# Side chains at the interface of a nanobody and a DUF4186 protein

The surface this nanobody covers on the DUF4186 domain-containing protein of Methanococcus maripaludis is mostly helical, with a short loop near the N-terminus at its edge. It mixes hydrophobic, polar and charged side chains. All structures and binding effects described here are computed, not measured.

Target sequence: MDISDYKKYKEIYKKLMKSEFRAKFQLNNQDKEYIKNKGINKIQNHAFEFLNTRIKPGFIKNDGKQTPMKGHPVFIAQHATATCCRGCIQKWHKFPKNKELTDEEVEYLVGLVMFWINIQMMD

Starting nanobody: QLQLVESGGGLVQAGGSLRLSCTASGIAITMGWFRQGPGKEREFVASISVLYGRTYYADSVKGRFTISRDNAKNTLYLQMNSLKSEDTAVYYCAAGHSFGLIELSKVDYWGKGTRVTVSS

Structure prediction before any mutation:
């Protein structure tokens, strides 16, 4: 019987925070204001759009470059959670690259992105 | 922490209808309804994937119950039609991060429940 994804998120979050590269990502005040103004549900929809269109496909020409380093709080969250490219997703989340992500896998990754954002919003 | 608040339970005659609501105070990937009848274990009723809008129903309610969600209000609905005495139960709103939310072990958050009584 699988454990809940929330428990999985807590476990992977601890591992991500041990990575110097992943732990450095933070939402600044401008990012937090954007999230407050849009509302957290719209941010979740943005995260879904980005992962569903840019990450889900089985072939990505420039894997490793499909998620910007700035410009949207979700992009920052993707880098912090290693959901920014298929190579990172395979390494950290064990979803094989070179095949389309399932809907379940996309939902998992969106949930992890939003889990990280919620932690950042609690200051 | 995600808080879930149910409403809409009550007493109804067999063949009647009720609409349950559940308002969430946070983010969930999947939301659903479970129920616990007298002397029975809590069982799955219906769930909806927030992102893809996919719905899942227990066989016992398929065609009679409709689950839906208002994303803007973060509110889950269960429209229950053609109610039977077997539908008498405490109905619990459930939320989680797992696809489908069909198994009890995958529920991360529970509401306190709302009682539905279907009289003959």
């Amino acid at each position: 019987m699988d454990i809940s994804d929330y428990k999985k998120y807590k476990e992977i979050y601890k591992k991500l925070m041990k990575s110097e590269f992943r732990a450095k990502f933070q939402l600044n005040n401008q990012d937090k204001e954007y999230i407050k103004n849009k509302g957290i549900n719209k941010i979740q929809n943005h995260a879904f759009e980005f992962l569903n269109t840019r990450i889900k496909p089985g072939f990505i020409k420039n894997d490793g470059k499909q998620t910007p380093m700035k410009g949207h709080p979700v992009f920052i969250a993707q880098h912090a959670t290693a959901t920014c490219c298929r190579g990172c997703i395979q390494k950290w989340h064990k979803f094989p690259k070179n095949k389309e992500l399932t809907d379940e896998e996309v939902e998992y990754l969106v949930g992890l992105v939003m889990f990280w954002i919620n932690i950042q919003m609690m200051d | 922490q995600l808080q879930l608040v149910e409403s809409g339970g009550g007493l109804v005659q067999a063949g009647g209808s009720l609409r349950l609501s559940c308002t969430a105070s946070g983010i969930a990937i999947t939301m659903g309804w479970f129920r616990q009848g007298p002397g029975k274990e809590r069982e799955f009723v219906a769930s909806i994937s927030v992102l893809y809008g996919r719905t899942y129903y227990a066989d016992s309610v398929k065609g009679r119950f409709t689950i839906s969600r208002d994303n803007a209000k973060n509110t889950l609905y269960l429209q229950m039609n053609s109610l039977k005495s077997e539908d008498t139960a405490v109905y619990y709103c459930a939320a989680g991060h797992s696809f489908g939310l069909i198994e009890l072990s995958k529920v991360d958050y529970w509401g306190k429940g709302t009682r539905v009584t279907v009289s003959s």

Numbering is sequential along each chain and follows no antibody scheme. Each round makes substitutions in the template, the best nanobody so far, and is judged against it. The starting design has no reliably modelled pose, so its contacts are unknown.

## The CDR3 and CDR2 loops

Round 1 makes E103S, trading a negatively charged CDR3 glutamate for a small polar serine. The substitution is computed to be unfavorable. The variant has no dependable pose either, so no contact explains the result.

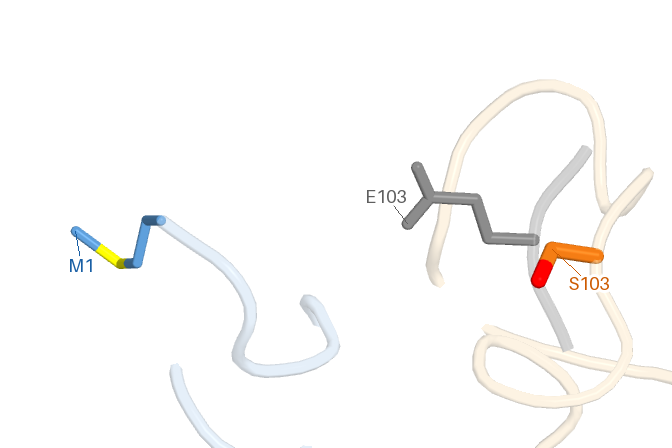
E103S near target M1, with the old side chain in gray, the new one in orange and the target residue in blue. Dashes in these pictures mark polar contacts in a single prediction; only those that persist from model to model count as bonds in the text.

Round 2 stays in CDR3 with S105L, which replaces a hydroxyl with a branched hydrocarbon group. The prediction is unfavorable, and the leucine cannot be placed on the target with any certainty.

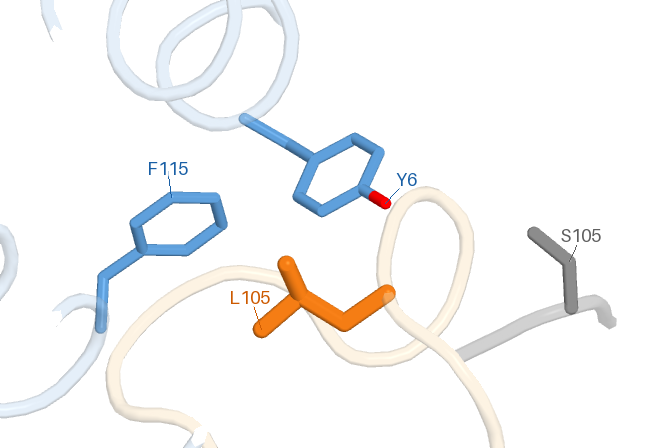
S105L with target Y6 and F115, the old binder superposed on the new pose.

In round 3, S49R+V50H puts two larger side chains next to each other in CDR2. The pair is computed to be unfavorable. The pose remains uncertain, and the two effects cannot be separated.

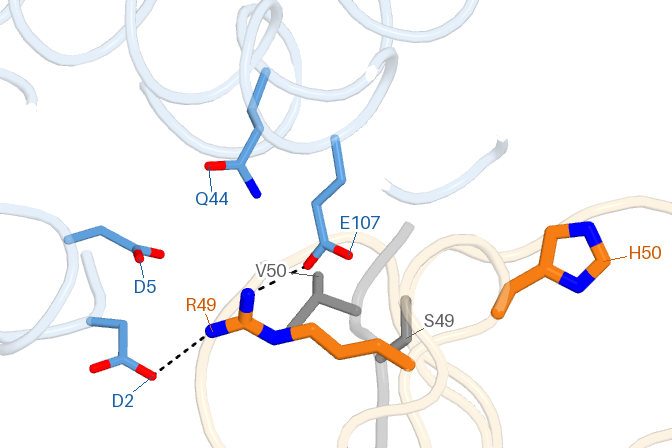
S49R+V50H with target D2, D5, Q44 and E107.

L51Y+R54N, in round 4, adds an aromatic ring to CDR2 and removes a positive charge. It comes out as unfavorable in the calculation, with no trustworthy contacts to suggest why.

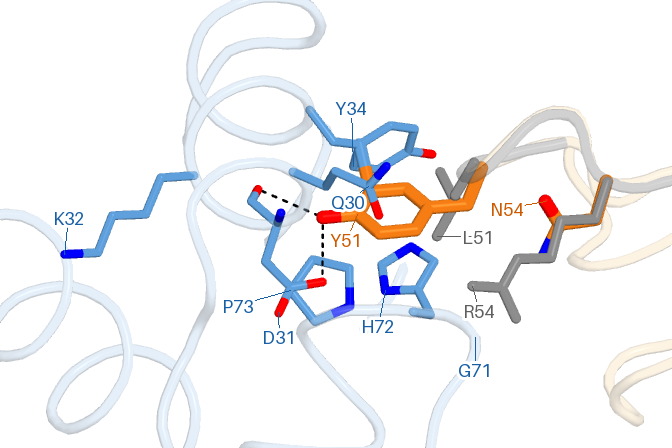
L51Y+R54N with target residues including D31, Y34 and H72, the old binder superposed on the new pose.

Round 5 changes both loops with Y52L+H97F, making each side chain less polar. The computed effect is unfavorable and the binding mode is still unresolved. The starting design remains the template.

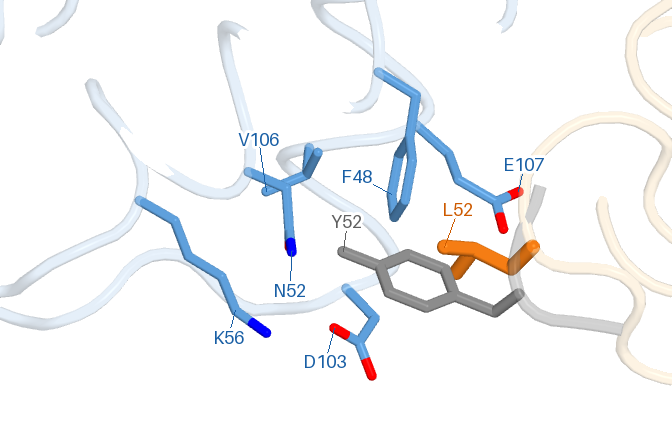
Y52L with target F48, N52, K56, D103, V106 and E107.

Round 6 combines R54K+E103S, exchanging one positive side chain for another in CDR2 and repeating the serine of round 1. This combination is computed to be favorable and becomes the template. The model now settles on a pose, in which binder K54 forms a salt bridge with target D103 and binder S103 hydrogen-bonds to target D2.

This variant differs from that of round 1 only by R54K, so the lysine is predicted to help, at least when S103 is present. Arginine is also positive, which suggests that the reach or compact tip of lysine suits the target aspartate. Whether the serine contributes is unknown.

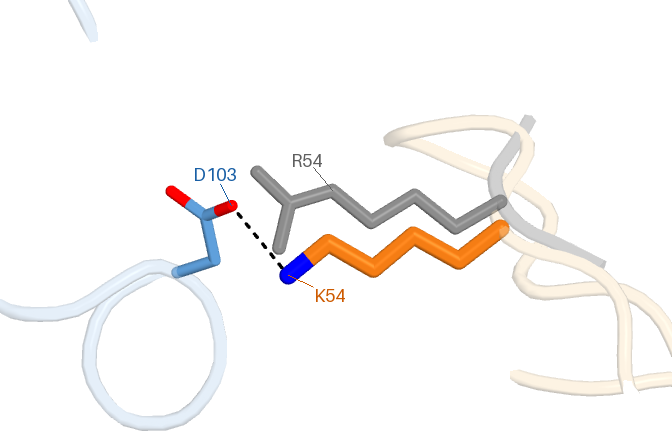
R54K beside target D103.

## The helical face and its N-terminal edge

Round 7 makes A28T+L51G. In the template, A28 of CDR1 has a backbone hydrogen bond to target Q44, while binder L51 rests against target Q44, F48, E107 and V110. The pair is computed to be strongly unfavorable, and the variant has no well-defined pose. Glycine would leave the leucine's space empty and loosen CDR2, a plausible cause, although the threonine may share the responsibility.

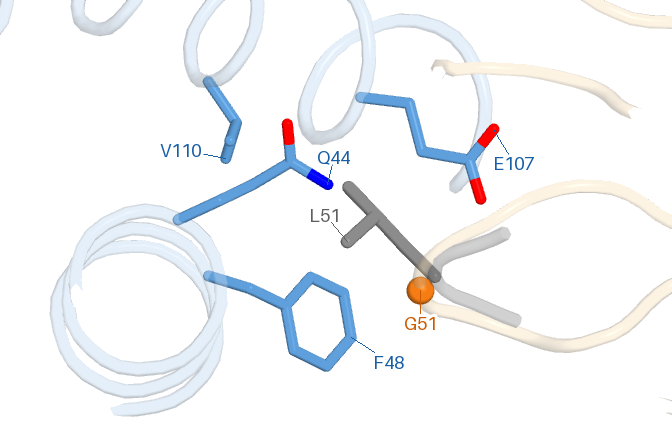
L51G among target Q44, F48, E107 and V110.

In round 8, D108R reverses the charge of a CDR3 residue that hydrogen-bonds to target S4. The predicted effect is highly unfavorable, leaving the nanobody's placement in doubt. Aspartate is a short hydrogen-bond acceptor and arginine a long donor, so the new side chain probably cannot reproduce that interaction.

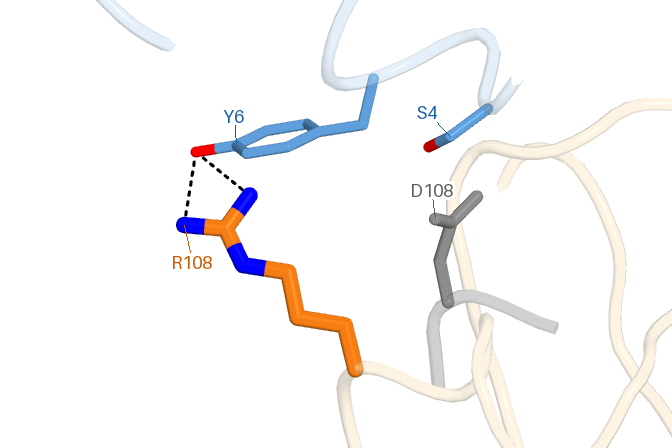
D108R with target S4 and Y6.

Round 9 introduces G96S+S103G in CDR3. Binder G96 has no persistent contact with the target, and S103 has its hydrogen bond to target D2. Computed to be favorable, both substitutions join K54 in the template.

Neither new residue touches the target consistently, so the contacts do not explain the gain. Glycine allows backbone angles that other residues resist, and relocating it may help the loop take a suitable shape. Whichever substitution matters, a design can improve in prediction while giving up a hydrogen bond.

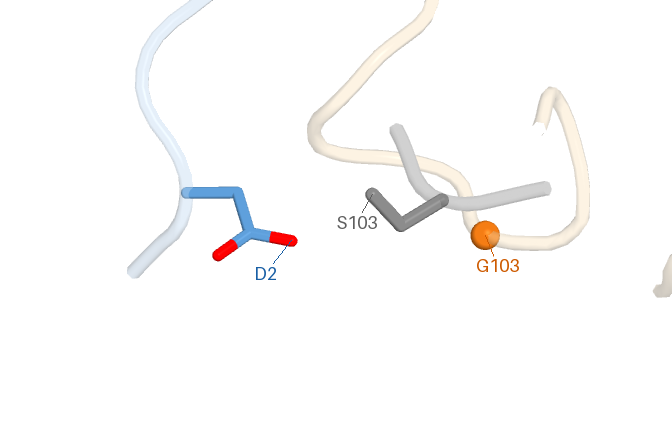
S103G beside target D2.

Round 10 places two tyrosines with I29Y+F99Y. Binder I29 lies against target E107 and G111, and binder F99 against target E104. The result is computed to be strongly unfavorable.

Binder Y29 now touches target Q44 and G111 and hydrogen-bonds to the G111 backbone, while binder Y99 reaches target E104 and E107. Binder Y52 also gains packing against target N52. However, binder I27 loses its contact with target N41, and binder A28 its backbone hydrogen bond to target Q44. The bulky ring at position 29 may displace its CDR1 neighbors, though a cost from Y99 cannot be excluded. New contacts have to be weighed against those they disturb.

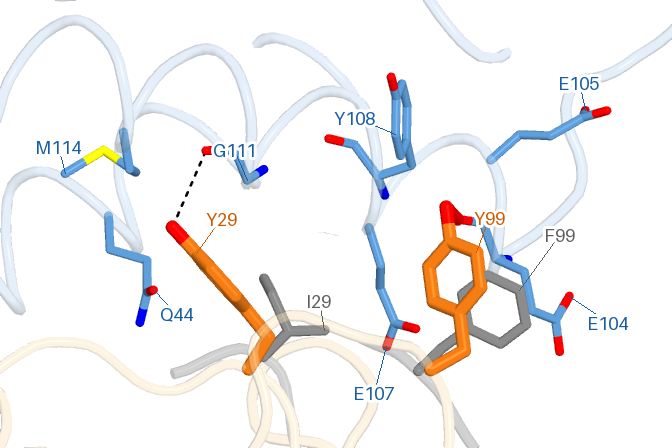
I29Y+F99Y with target residues including Q44, E104, E107 and G111.

S98T+S105T, in round 11, adds a methyl group to each of two CDR3 serines. Binder S98 sits against target D5 and hydrogen-bonds to its backbone, whereas binder S105 only grazes target D2. The calculation finds the pair very unfavorable and yields no reliable pose. Threonine keeps the hydroxyl, but its branch close to the backbone may spoil the fit at position 98 or alter the loop's shape from either site.

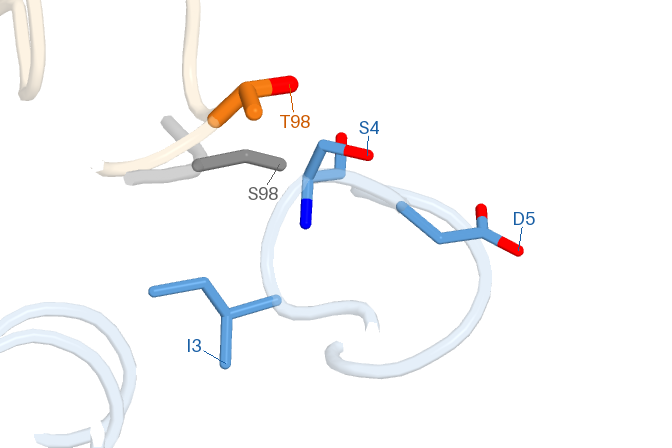
S98T with target I3, S4 and D5.

## Around target F48 and the acidic helix

Round 12 makes Y52I. The binder's tyrosine lies against target F48, D103, V106 and E107 and hydrogen-bonds to target N52 and K56. This single substitution is computed to be strongly unfavorable, and the pose becomes uncertain. Isoleucine is hydrophobic but has neither a flat ring nor a hydroxyl, and the site probably uses both. The leucine in round 5 fits this reading, although it came with another substitution.

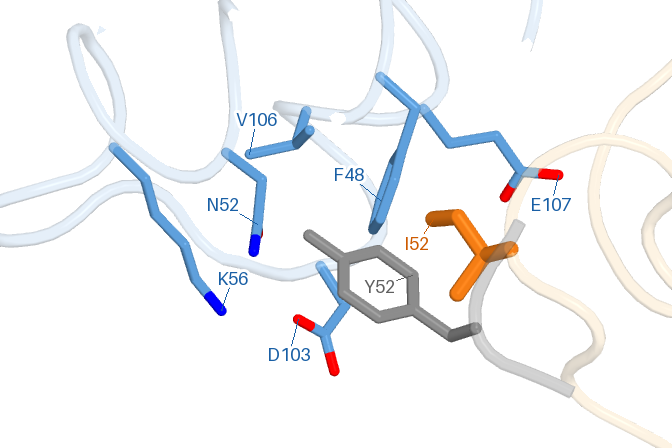
Y52I among target F48, N52, K56, D103, V106 and E107.

In round 13, F99T replaces the CDR3 phenylalanine that touches target E104. The substitution is computed to be favorable and is carried into the template. Binder T99 keeps that contact and also meets target E107.

A small polar side chain plausibly suits these glutamates better than a large ring, which could shield their charges from water. The tyrosine of round 10 reached the same glutamates, so touching them does not by itself guarantee a better design.

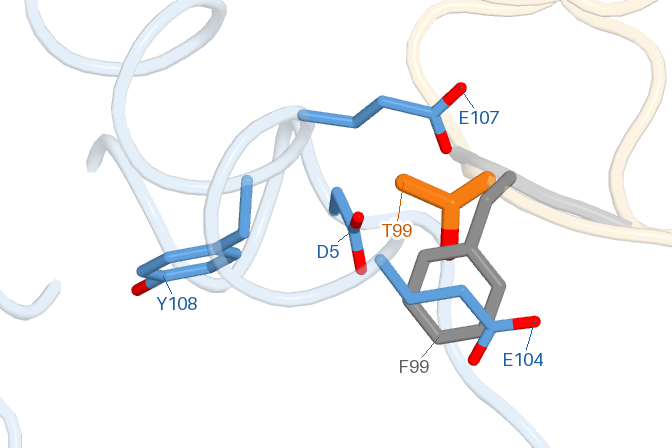
F99T with target D5, E104, E107 and Y108.

Round 14 makes L51H+Y52H. Binder L51 contacts target Q44, F48, E107 and V110. Binder Y52 packs against target F48, N52, D103, V106 and E107, with hydrogen bonds to target N52 and K56. Together the histidines are computed to be unfavorable by a wide margin.

Binder H51 hydrogen-bonds to target Q44 and still touches F48, but no longer reaches E107 or V110. Binder H52 keeps much of the tyrosine's packing, while its hydrogen bonds switch to target D103 and E107. Elsewhere, binder I29 gains contact with target V110 and binder S98 a hydrogen bond to target S4, but binder K106 loses target I3. Polar groups must shed water to enter an interface, and the new bonds probably fail to repay that cost and the lost hydrophobic packing.

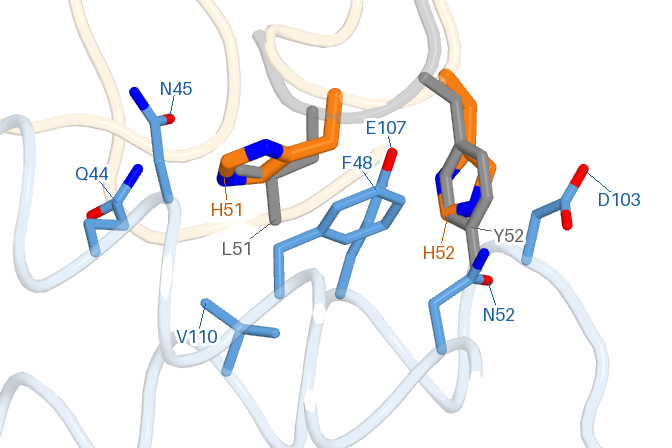
L51H+Y52H with target residues including Q44, F48, N52, D103, E107 and V110.

## CDR1 against target Q44

Round 15 introduces I27Q+A28S. Binder I27 nestles among target I40, N41, Q44 and M114, and binder A28 makes its backbone hydrogen bond to target Q44. The computed outcome is strongly unfavorable, with no dependable pose, and the template is unchanged. Glutamine is likely a poor partner for the target's isoleucine and methionine. Serine could in principle keep a backbone bond, but its effect is not tested separately.

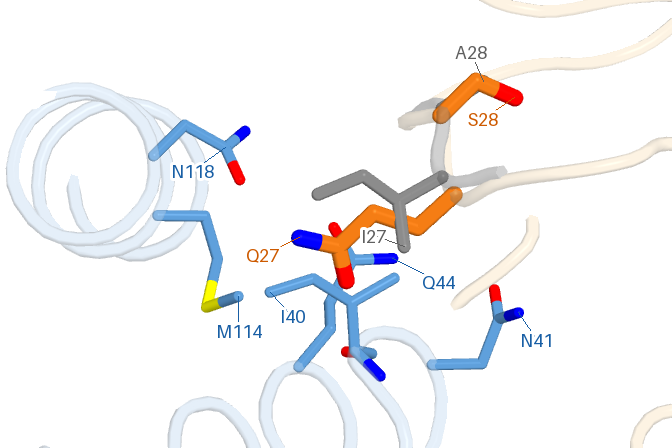
I27Q+A28S with target I40, N41, Q44, M114 and N118, the variant superposed on the earlier design's pose.

## The interface as a whole

The best design is the variant from round 13, which carries R54K+G96S+F99T+E103G relative to the start. It is computed to be far more favorable than the starting nanobody, and its interface is modelled with confidence.

Final sequence: QLQLVESGGGLVQAGGSLRLSCTASGIAITMGWFRQGPGKEREFVASISVLYGKTYYADSVKGRFTISRDNAKNTLYLQMNSLKSEDTAVYYCAASHSTGLIGLSKVDYWGKGTRVTVSS

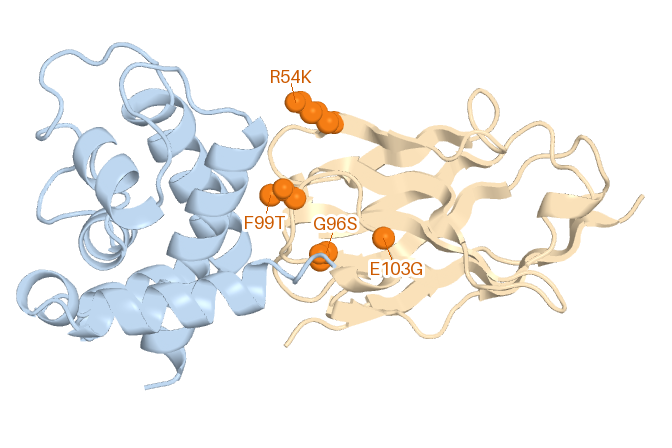
The final complex, with the target in pale blue, the binder in pale orange and the side chains that differ from the start as orange spheres.

The predictions favor a binder that covers the helical face with hydrophobic side chains and meets the surrounding acidic residues with polar or positive ones. In CDR2, that means leucine at 51 against target F48 and V110, tyrosine at 52 to pack and to reach target N52 and K56, and lysine at 54 opposite target D103. Binder S49 adds a hydrogen bond to target E107. In CDR1, the favored design keeps isoleucines at 27 and 29, flanking the backbone bond from A28 to target Q44.

In CDR3, the predictions favor threonine at 99 beside target E104 and E107, and short hydrogen-bonding side chains, S98 and D108, at target D5 and S4. Binder H97 packs against target Y6, and binder K106 against target D2 and I3. The binder's S96 and G103 are favored as a pair, without lasting contacts of their own.

The clearest things to avoid, each tested alone, are isoleucine in place of binder Y52 and arginine in place of binder D108. The paired substitutions also argue, less directly, against removing the side chain at binder position 51, making 27 or 51 polar, and adding bulk at 29 or 98.